The target is a histidine phosphatase family protein from Acidimicrobiales.

Target sequence: MVEPRYMPRSTMLHLVRHADAGSRTAWVGNDFERPLDEHGRLQAEAIGAALASRPVRRILSSPYVRCVDTVVPLGRILDLPVETCDELAEGSYVNSAFELLGSLASAEGDAVLCSHGDVIPGLLWVLDRYGLDIGELGRCKKGSIWELEVRDGRIVGAAYRHPRTFGA

Starting nanobody binder, numbered sequentially rather than by an antibody scheme: QVQLQESGGGLVQAGGSLRLSCAGSGRGISLAGMAWFRQAPGKEREFVSSIRFSDGKTVYRDSVKGRFTIARDNAANAVYLQMNSLKPEDTAVYYCAALSETTPDMYWGQGTQVTVSS

Modelled complex:
């Protein structure tokens, strides 16, 4: 089996798990404000470079600092704002994030959604229930990207990109 | 409303086994599947395993494949997570989750502590 590398002409939704942010136990302060660590900042730059060639129209993020900062480099490259969305926050109910995904699947162009290791697998689990072949939805490394293919306003495919595949 | 109750957590030595249970309650509950997530000290909550009720398809995170088994108990409307060959890295609060069959609603349990000592 050749490693799948889609060269899609179709719309894609990109689920990005925030990059490395160090240890929660070692952080002094509100977890909402825990920043990317040095490796995480390099991952954020790599994510920006990896997605810059896509026709991204919107960049959405959990309001957690580590999520926002993961996609700031992409926003800089594309001259797009990072829009914060509570639906993508850690601990949010997956149904709200799923409705957001649906609205973006109906819209024109690619969207980037940066979120957490509970929300992203939850979304994939919902998609798996609706018949989408997710493969191994258990993969969700920090700095990774799940690529969701959209056709006719519906999500029809999913592929995982490990951070190492784009230098993160 | 779906209420989820986890049980079976505890302290175990490395190499040992535990079985976690999660039972969903509520009249006329129609669930599409159930899953386990965990949150280790100093880490974010992460997916562990899931089972889809329509066909029994199971999914596991890579680090637990071959050691953990998720299974449905049709008679008890519950799922189990059999955890074998436990490692200190498996120490976490384990959360049960359930997915509604008819809506994208996801329900969470309160969590059960698993501690694996060396």
């Amino acid at each position: 089996m050749v490693e799948p590398r889609y060269m899609p002409r179709s719309t894609m939704l990109h689920l990005v798990r925030h990059a490395d942010a160090g240890s929660r136990t070692a952080w002094v302060g509100n977890d909402f404000e825990r920043p990317l660590d040095e490796h995480g900042r390099l991952q954020a730059e790599a994510i920006g470079a990896a997605l810059a060639s896509r026709p991204v129209r919107r960049i959405l993020s959990s309001p957690y600092v580590r999520c926002v900062d993961t996609v700031v480099p992409l926003g800089r490259i594309l001259d797009l704002p990072v829009e914060t969305c509570d639906e993508l926050a850690e601990g949010s109910y997956v149904n709200s994030a799923f409705e957001l995904l649906g609205s973006l699947a109906s819209a024109e162009g690619d969207a980037v959604l940066c979120s957490h290791g509970d929300v992203i697998p939850g979304l994939l689990w919902v998609l798996d229930r609706y018949g989408l072949d997710i493969g191994e939805l258990g993969r969700c490394k920090k700095g990774s990207i799940w690529e969701l293919e959209v056709r006719d306003g519906r999500i029809v495919g999913a592929a995982y990109r490990h951070p190492r595949t784009f230098g993160a | 409303q779906v209420q989820l109750q986890e049980s079976g957590g505890g302290l175990v030595q490395a190499g040992g086994s535990l079985r976690l249970s999660c039972a969903g309650s509520g009249r006329g509950i129609s669930l599409a599947g159930m899953a386990w997530f965990r949150q280790a000290p100093g880490k974010e909550r992460e997916f562990v395993s899931s089972i889809r009720f329509s066909d029994g398809k199971t999914v596991y995170r890579d680090s637990v494949k071959g050691r953990f088994t998720i299974a449905r108990d049709n008679a008890a409307n519950a799922v189990y997570l059999q955890m074998n060959s436990l490692k200190p890295e498996d120490t976490a609060v384990y959360y049960c989750a359930a997915l509604s069959e008819t809506t994208p609603d996801m329900y969470w349990g309160q969590g059960t502590q698993v501690t694996v000592s060396s």

Every structure and binding outcome here is a computed prediction, not a measurement.

Round 1 changes the binder's Ala32 to Arg in CDR1 and Arg52 to Asn in CDR2. Ala32 rests against target Arg129, while Arg52 forms a salt bridge with target Asp128 and hydrogen-bonds to its backbone. Is this variant predicted to bind less well than the running best, here the starting design?

Result: No, about as well, and the edits are not kept. Asn52 hydrogen-bonds to target Trp125 and Asp128, and Arg32 takes over the salt bridge. One arginine may be compensating for the other.

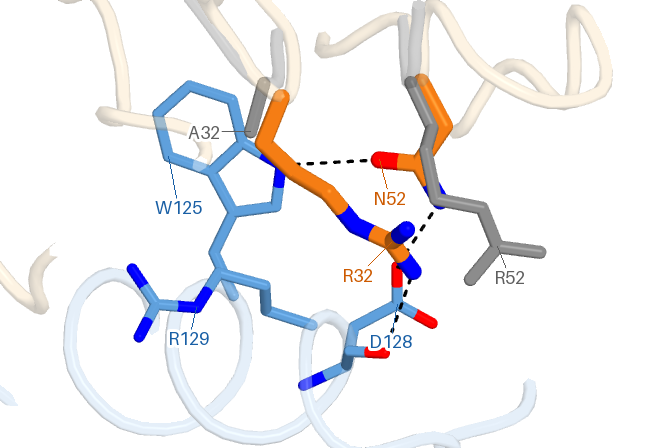
Ala32 to Arg and Arg52 to Asn near target Trp125, Asp128 and Arg129, with old side chains gray, new ones orange and target residues blue. Throughout, dashed lines are the polar contacts of just the one model drawn; a bond that most other predictions lack is treated as absent in the text.

Round 2 changes Thr103 to Ser in CDR3, where the threonine's backbone hydrogen-bonds to target Arg129. Could this give the binder a tighter predicted hold?

Result: No, the modelled hold stays similar, and Thr103 remains. Serine only grazes target Tyr130, so the missing bond seems to matter little here.

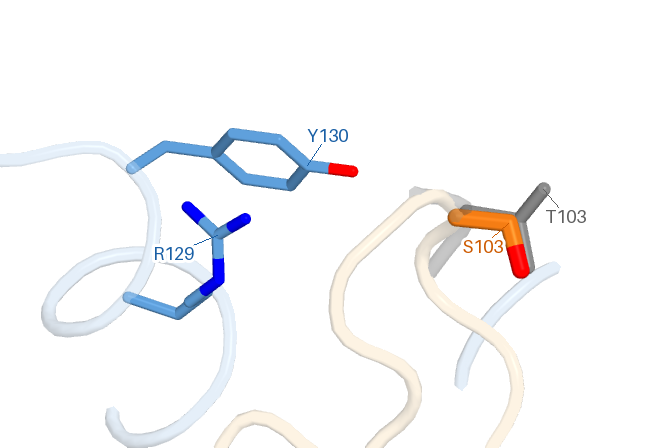
Thr103 to Ser beside target Arg129 and Tyr130.

Round 3 combines Ser100 to Lys with Thr103 to Ser. Both old CDR3 residues hydrogen-bond through their backbones to target Arg129. Should I expect a boost in binding?

Result: Yes, a boost is predicted, and both edits are kept. Both backbone bonds persist, binder Asp105 gains a hydrogen bond to target Tyr93, and binder Leu99 stops packing against Arg129. Since Ser103 alone was neutral, lysine probably makes the difference, though its own contacts do not show how.

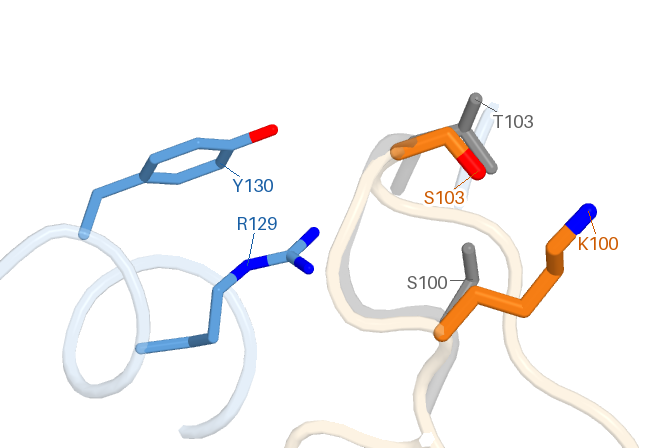
Ser100 to Lys and Thr103 to Ser with target Arg129 and Tyr130.

Round 4 changes Leu99 to Asp and Pro104 to Leu in CDR3. Leu99 lies against target Trp125 and Val126, and Pro104 against target Asn95 and Phe98. Claim: this variant is a better predicted binder than the running best. Agree or disagree?

Result: Disagree; it is predicted to bind far worse and is dropped. It cannot be placed reliably on the target. Burying a charge against nonpolar side chains could be responsible, as could losing proline's rigidity.

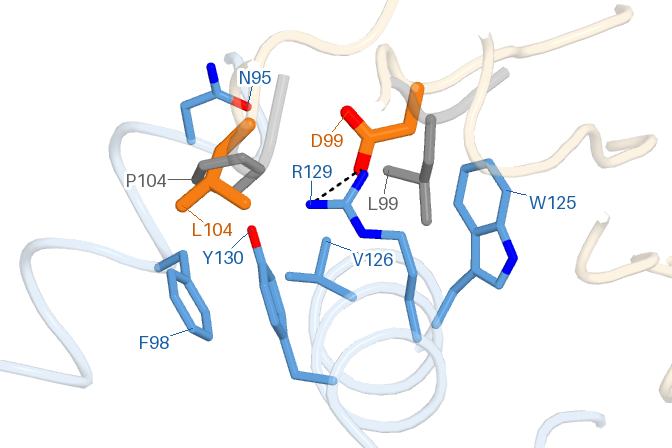
Leu99 to Asp and Pro104 to Leu near target Asn95, Phe98, Trp125 and Val126.

Round 5 changes Ser50 to Thr and Val59 to Gly in CDR2, plus Pro104 to Ala. On the target, Ser50 touches Trp125, Val59 touches Leu137, and Pro104 touches Asn95 and Phe98. Following these edits, how does predicted binding compare with the running best?

Result: It is worse, and none is kept. Thr50 hydrogen-bonds to Trp125 and meets Leu137, and Ala104 adds target Val126 to proline's contacts. However, Gly59 hardly reaches Leu137, and binder Glu44 loses its salt bridge to target Arg17. Lost packing or added flexibility may outweigh the gains.

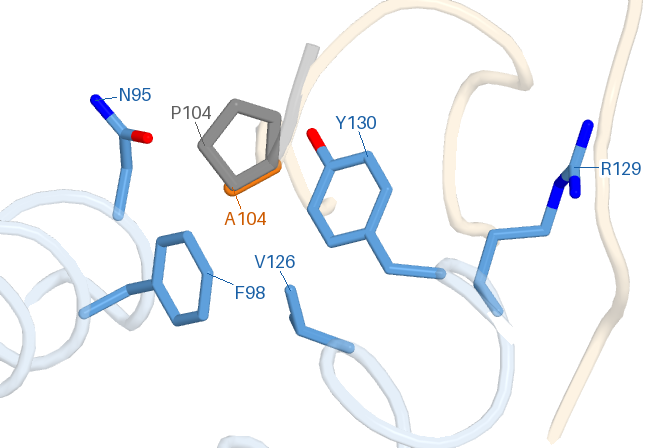
Pro104 to Ala with target Asn95, Phe98 and Val126.

Round 6 changes Leu99 to Gly, where the leucine contacts Trp125 and Val126 on a target helix. Is predicted binding lower or higher afterward?

Result: Higher, and Gly99 joins the running best. It merely brushes target Trp125 and Arg129, but the backbone of binder Asp105 now bonds to Arg129. Framework Glu44 gains hydrogen bonds to target His116 and Gly117 while losing its salt bridge to target Arg34. Removing the side chain may let CDR3 settle more comfortably against the helix.

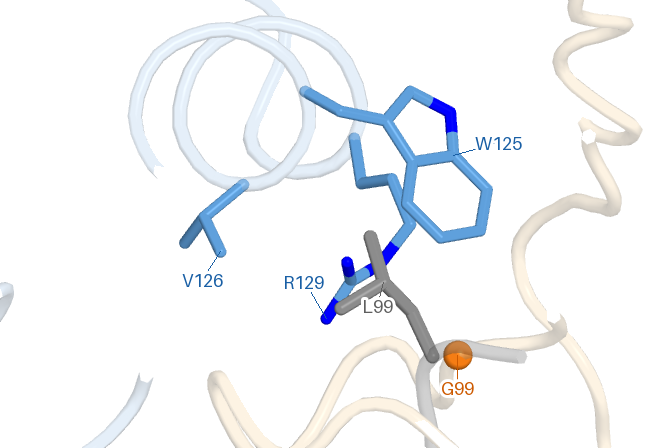
Leu99 to Gly beside target Trp125, Val126 and Arg129.

Round 7 changes Pro104 to Val and Met106 to Phe in CDR3. Pro104 now sits against target Asn95, Phe98 and Val126, and Met106 against target Val94, Gly122 and Trp125. Could the pair tighten the modelled hold?

Result: No, the predicted hold is far looser, and both are dropped. Those contacts survive and Val104 adds target Tyr130, but binder Asp105 loses its backbone bond to target Arg129. Either new shape might displace the loop.

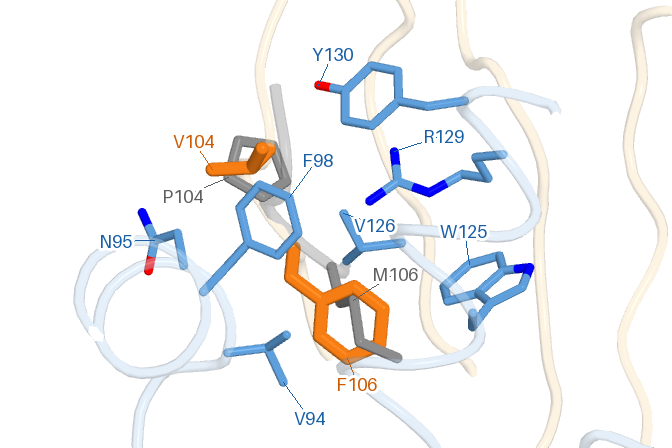
Pro104 to Val and Met106 to Phe among target Val94, Phe98, Trp125 and Tyr130.

Round 8 changes Ser103 to Tyr and Pro104 to Arg. The serine's backbone bonds to target Arg129, and the proline meets target Asn95, Phe98 and Val126. Should I expect these edits to boost binding?

Result: No, expect a steep decline; neither is kept. Arg104 forms a salt bridge with target Glu99 but gives up proline's packing, and Tyr103 only skims target Asn95 and Tyr130. Binder positions 103 and 105 lose their backbone bonds to Arg129, and the new charge pair apparently cannot make up for these losses.

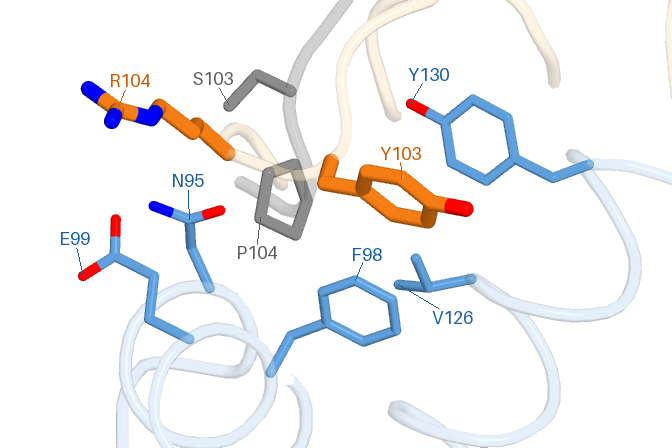
Ser103 to Tyr and Pro104 to Arg near target Asn95, Phe98, Glu99 and Tyr130, with the old binder overlaid on the new pose.

Round 9 changes Arg52 to Tyr and Ser103 to Val. Arg52 pairs with target Asp128, and the backbone of Ser103 with target Arg129. Claim: this variant beats the running best in predicted binding. Agree or disagree?

Result: Disagree; it is computed to bind far worse and is discarded. Val103 keeps the backbone bond. Tyr52 touches target Trp125, Asp128 and Arg129, hydrogen-bonding to Trp125 and Asp128, but cannot form a salt bridge. The lost charge is a plausible cause, though valine may contribute.

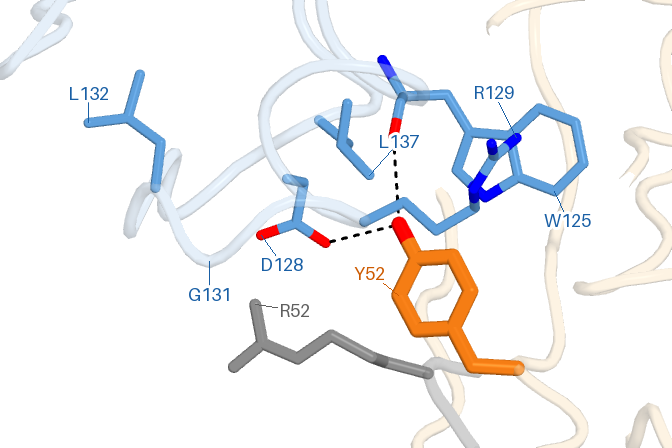
Arg52 to Tyr with target Trp125, Asp128 and Arg129.

Round 10 changes only Arg52 to His, replacing a salt-bridge partner of target Asp128. Following this edit, how does the binder compare with the running best?

Result: It is predicted to bind worse, so Arg52 stays. Histidine scarcely reaches target Arg129, and binder Pro104 loses contact with target Val126. Being shorter and mostly uncharged, histidine probably cannot serve Asp128 as arginine does.

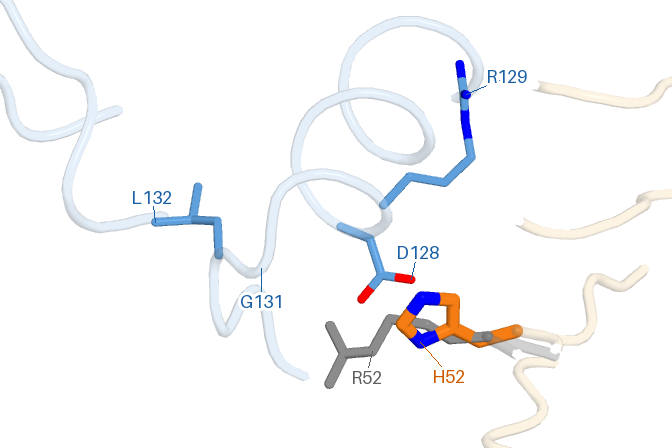
Arg52 to His near target Asp128 and Arg129.

Round 11 changes Ala97 to Leu, Ala98 to Leu and Met106 to Trp in CDR3. Both alanines lightly touch target Trp125, and the methionine lies against target Val94, Gly122 and Trp125. Is predicted binding lower or higher afterward?

Result: Much lower, and all are dropped. No dependable bound arrangement emerges. Together the larger side chains probably crowd the space around Trp125 or distort the loop.

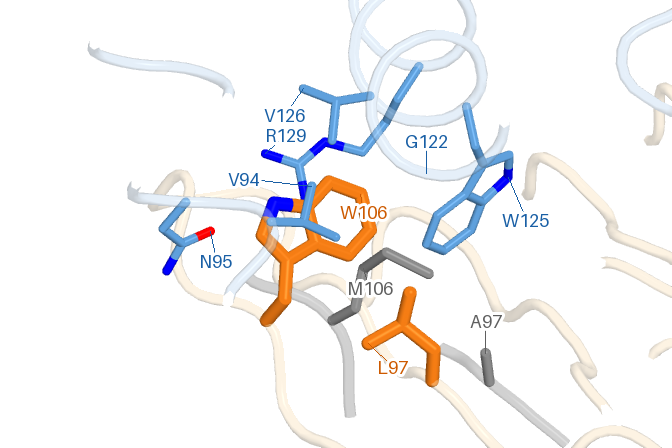
Ala97 to Leu and Met106 to Trp near target Val94, Gly122 and Trp125.

Round 12 changes Met106 to Ile, again facing target Val94, Gly122 and Trp125. Is this variant predicted to bind less well than the running best?

Result: No, it is predicted to bind better, and Ile106 is carried forward. It retains Val94 and Trp125 and gives up Gly122. A compact, less flexible side chain may fit this nonpolar patch at a lower cost in lost motion.

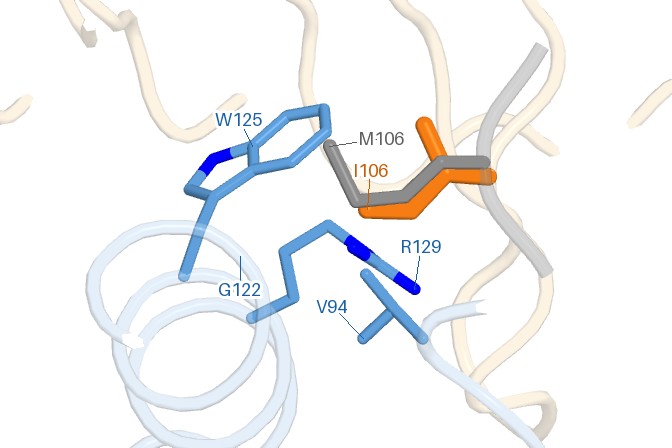
Met106 to Ile with target Val94, Gly122 and Trp125.

Round 13 changes Asp55 to Asn in CDR2, with Glu101 to Arg and Ser103 to Thr in CDR3. Asp55 has no lasting target contact, Glu101 grazes target Tyr130, and the backbone of Ser103 bonds to target Arg129. Could these edits give a tighter predicted hold?

Result: Yes, the modelled hold is tighter, and all are kept. Arg101 leans on Tyr130 and hydrogen-bonds to the backbones of Arg129 and Tyr130, Thr103 adds a backbone bond to Tyr130, and Asn55 remains unengaged. Binder Arg52 also reaches target Gly131 and Leu132. Arginine may suit the exposed carbonyls at this helix end, but no edit's share is isolated.

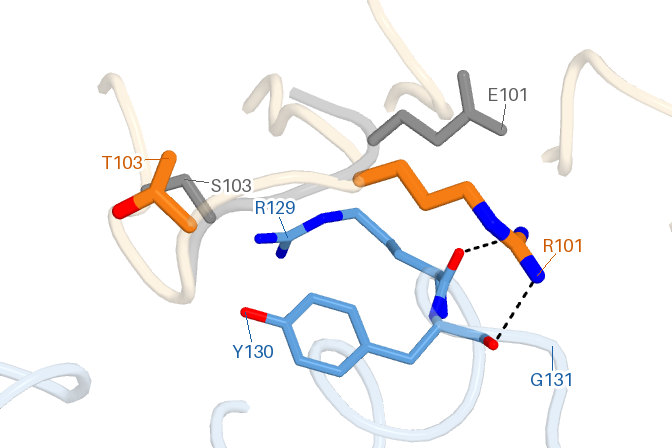
Glu101 to Arg and Ser103 to Thr beside target Arg129, Tyr130 and Gly131.

Round 14 changes Lys100 to Asp. The lysine contacts target Arg129 through a backbone hydrogen bond. Should I expect a boost in binding?

Result: No, expect a large decline; Lys100 stays. Asp100 keeps the bond and binder Lys57 gains one to the backbone of target Ile134, but binder Arg101 loses its bond to Arg129. A negative neighbor may draw Arg101 out of position.

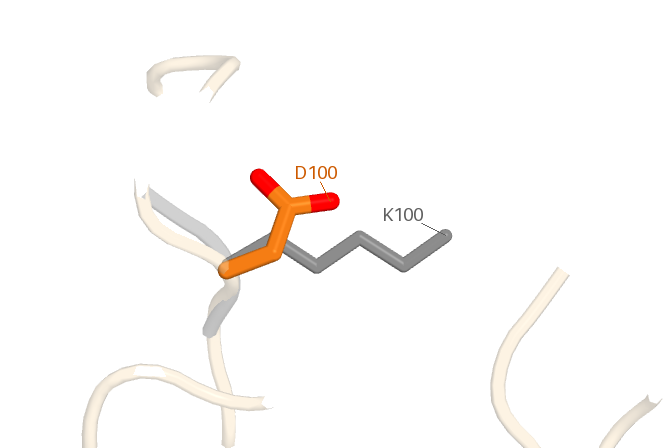
Lys100 to Asp, with no target residue near enough to draw.

Round 15 changes Lys100 to Ala, at the same backbone contact with target Arg129. Claim: this is a better predicted binder than the running best. Agree or disagree?

Result: Disagree; it is modelled to bind worse and is dropped. The backbone bond survives and binder Ala32 and Asp105 gain contacts, but Arg101 loses its bond to target Arg129, and Thr103 its bond to target Tyr130. With lysine ahead of serine and alanine, and aspartate far behind, positive charge here may support the loop indirectly.

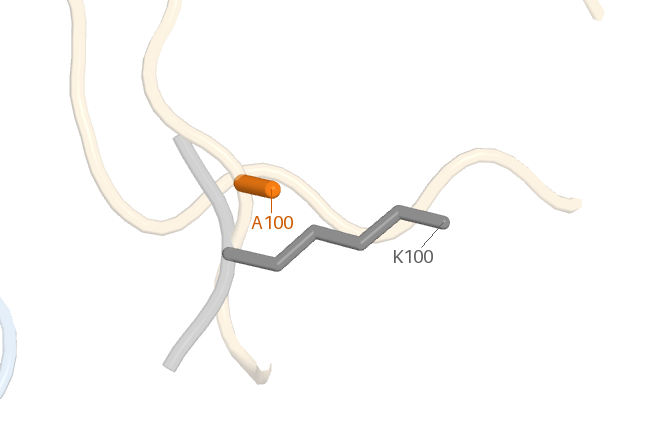
Lys100 to Ala, with no target residue close enough to show.

Round 16 changes Arg52 to Asn and Pro104 to Asp. Arg52 engages target Asp128, Gly131 and Leu132, while Pro104 rests on target Asn95, Phe98 and Val126. Following these edits, how does predicted binding compare with the running best?

Result: It is far worse, and neither is kept. The binder finds no reliable placement. Unlike in round 1, there is no Arg32 to supply the lost salt bridge, and Asp104 brings charge to a largely nonpolar patch; either could be costly.

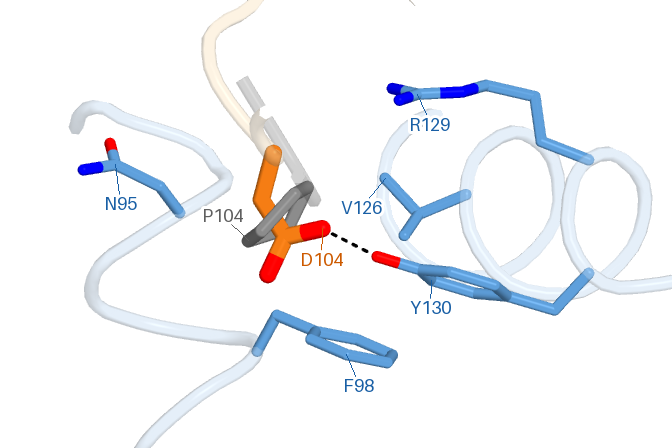
Pro104 to Asp near target Asn95, Phe98 and Val126.

Round 17 changes Arg52 to Lys, Gly99 to Leu and Pro104 to Phe. Arg52 pairs with target Asp128, Gly99 brushes target Trp125 and Arg129, and Pro104 occupies the patch around target Phe98. Is predicted binding lower or higher afterward?

Result: Far lower, and the running best stands. The complex is too uncertain for contacts to be read. Lysine preserves the charge, so added bulk in CDR3 is a reasonable suspect, although the edits cannot be separated.

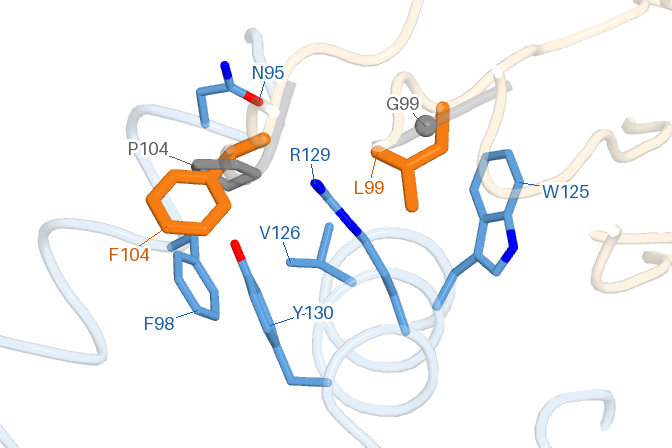
Gly99 to Leu and Pro104 to Phe near target Phe98, Trp125 and Arg129.

Round 18 changes Gly99 to Trp, where glycine makes only glancing contact with target Trp125 and Arg129. Is this variant predicted to bind less well than the running best?

Result: Yes, far less well, and Gly99 stays. No trustworthy complex forms in the prediction. Since glycine also outperforms leucine, there is probably little room here for a side chain.

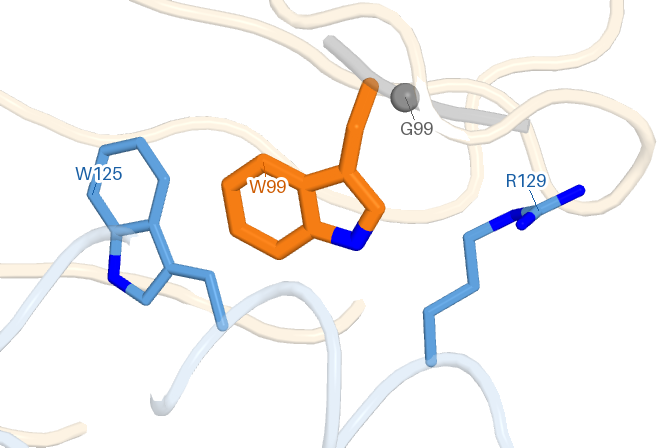
Gly99 to Trp beside target Trp125 and Arg129.

The overall best is the design from round 13, predicted to bind far better than the start, with a confidently modelled interface. It carries Asp55 to Asn, Leu99 to Gly, Ser100 to Lys, Glu101 to Arg and Met106 to Ile, while position 103 is back to threonine.

Final sequence: QVQLQESGGGLVQAGGSLRLSCAGSGRGISLAGMAWFRQAPGKEREFVSSIRFSNGKTVYRDSVKGRFTIARDNAANAVYLQMNSLKPEDTAVYYCAAGKRTTPDIYWGQGTQVTVSS

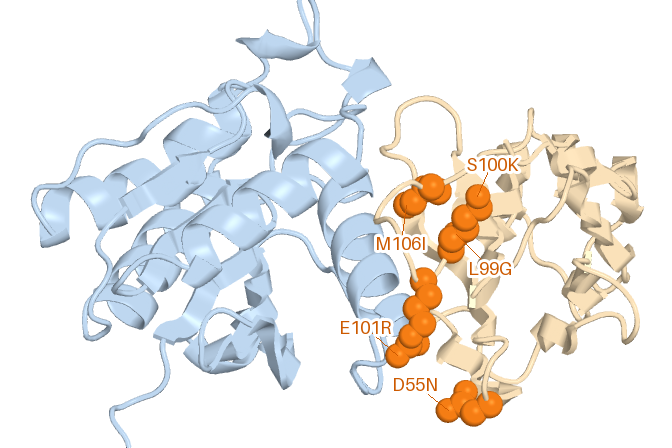
The whole final complex, with the target pale blue, the binder pale orange and side chains that differ from the start as orange spheres.

The predictions favor a binder whose CDR3 fits closely around the target helix bearing Trp125, Asp128, Arg129 and Tyr130. On the binder, that means tiny Gly99, positive Lys100, and compact, nonpolar Ile106 against target Val94 and Trp125. Binder Arg101 and Thr103 hydrogen-bond to the end of that helix, though their benefit appears only within a group of edits. Binder Pro104 fits target Asn95, Phe98 and Val126, and every variant replacing it fares worse, always alongside other edits.

Outside CDR3, the predictions favor an arginine within reach of target Asp128, supplied by Arg52. The unedited framework also contributes contacts: Glu44 pairs with target Arg17 and Arg66, and Phe47 covers target Pro121 and Leu137. The predictions argue against bulk at binder position 99, negative charge at 100, removing Arg52 without a substitute, and enlarging several CDR3 side chains at once.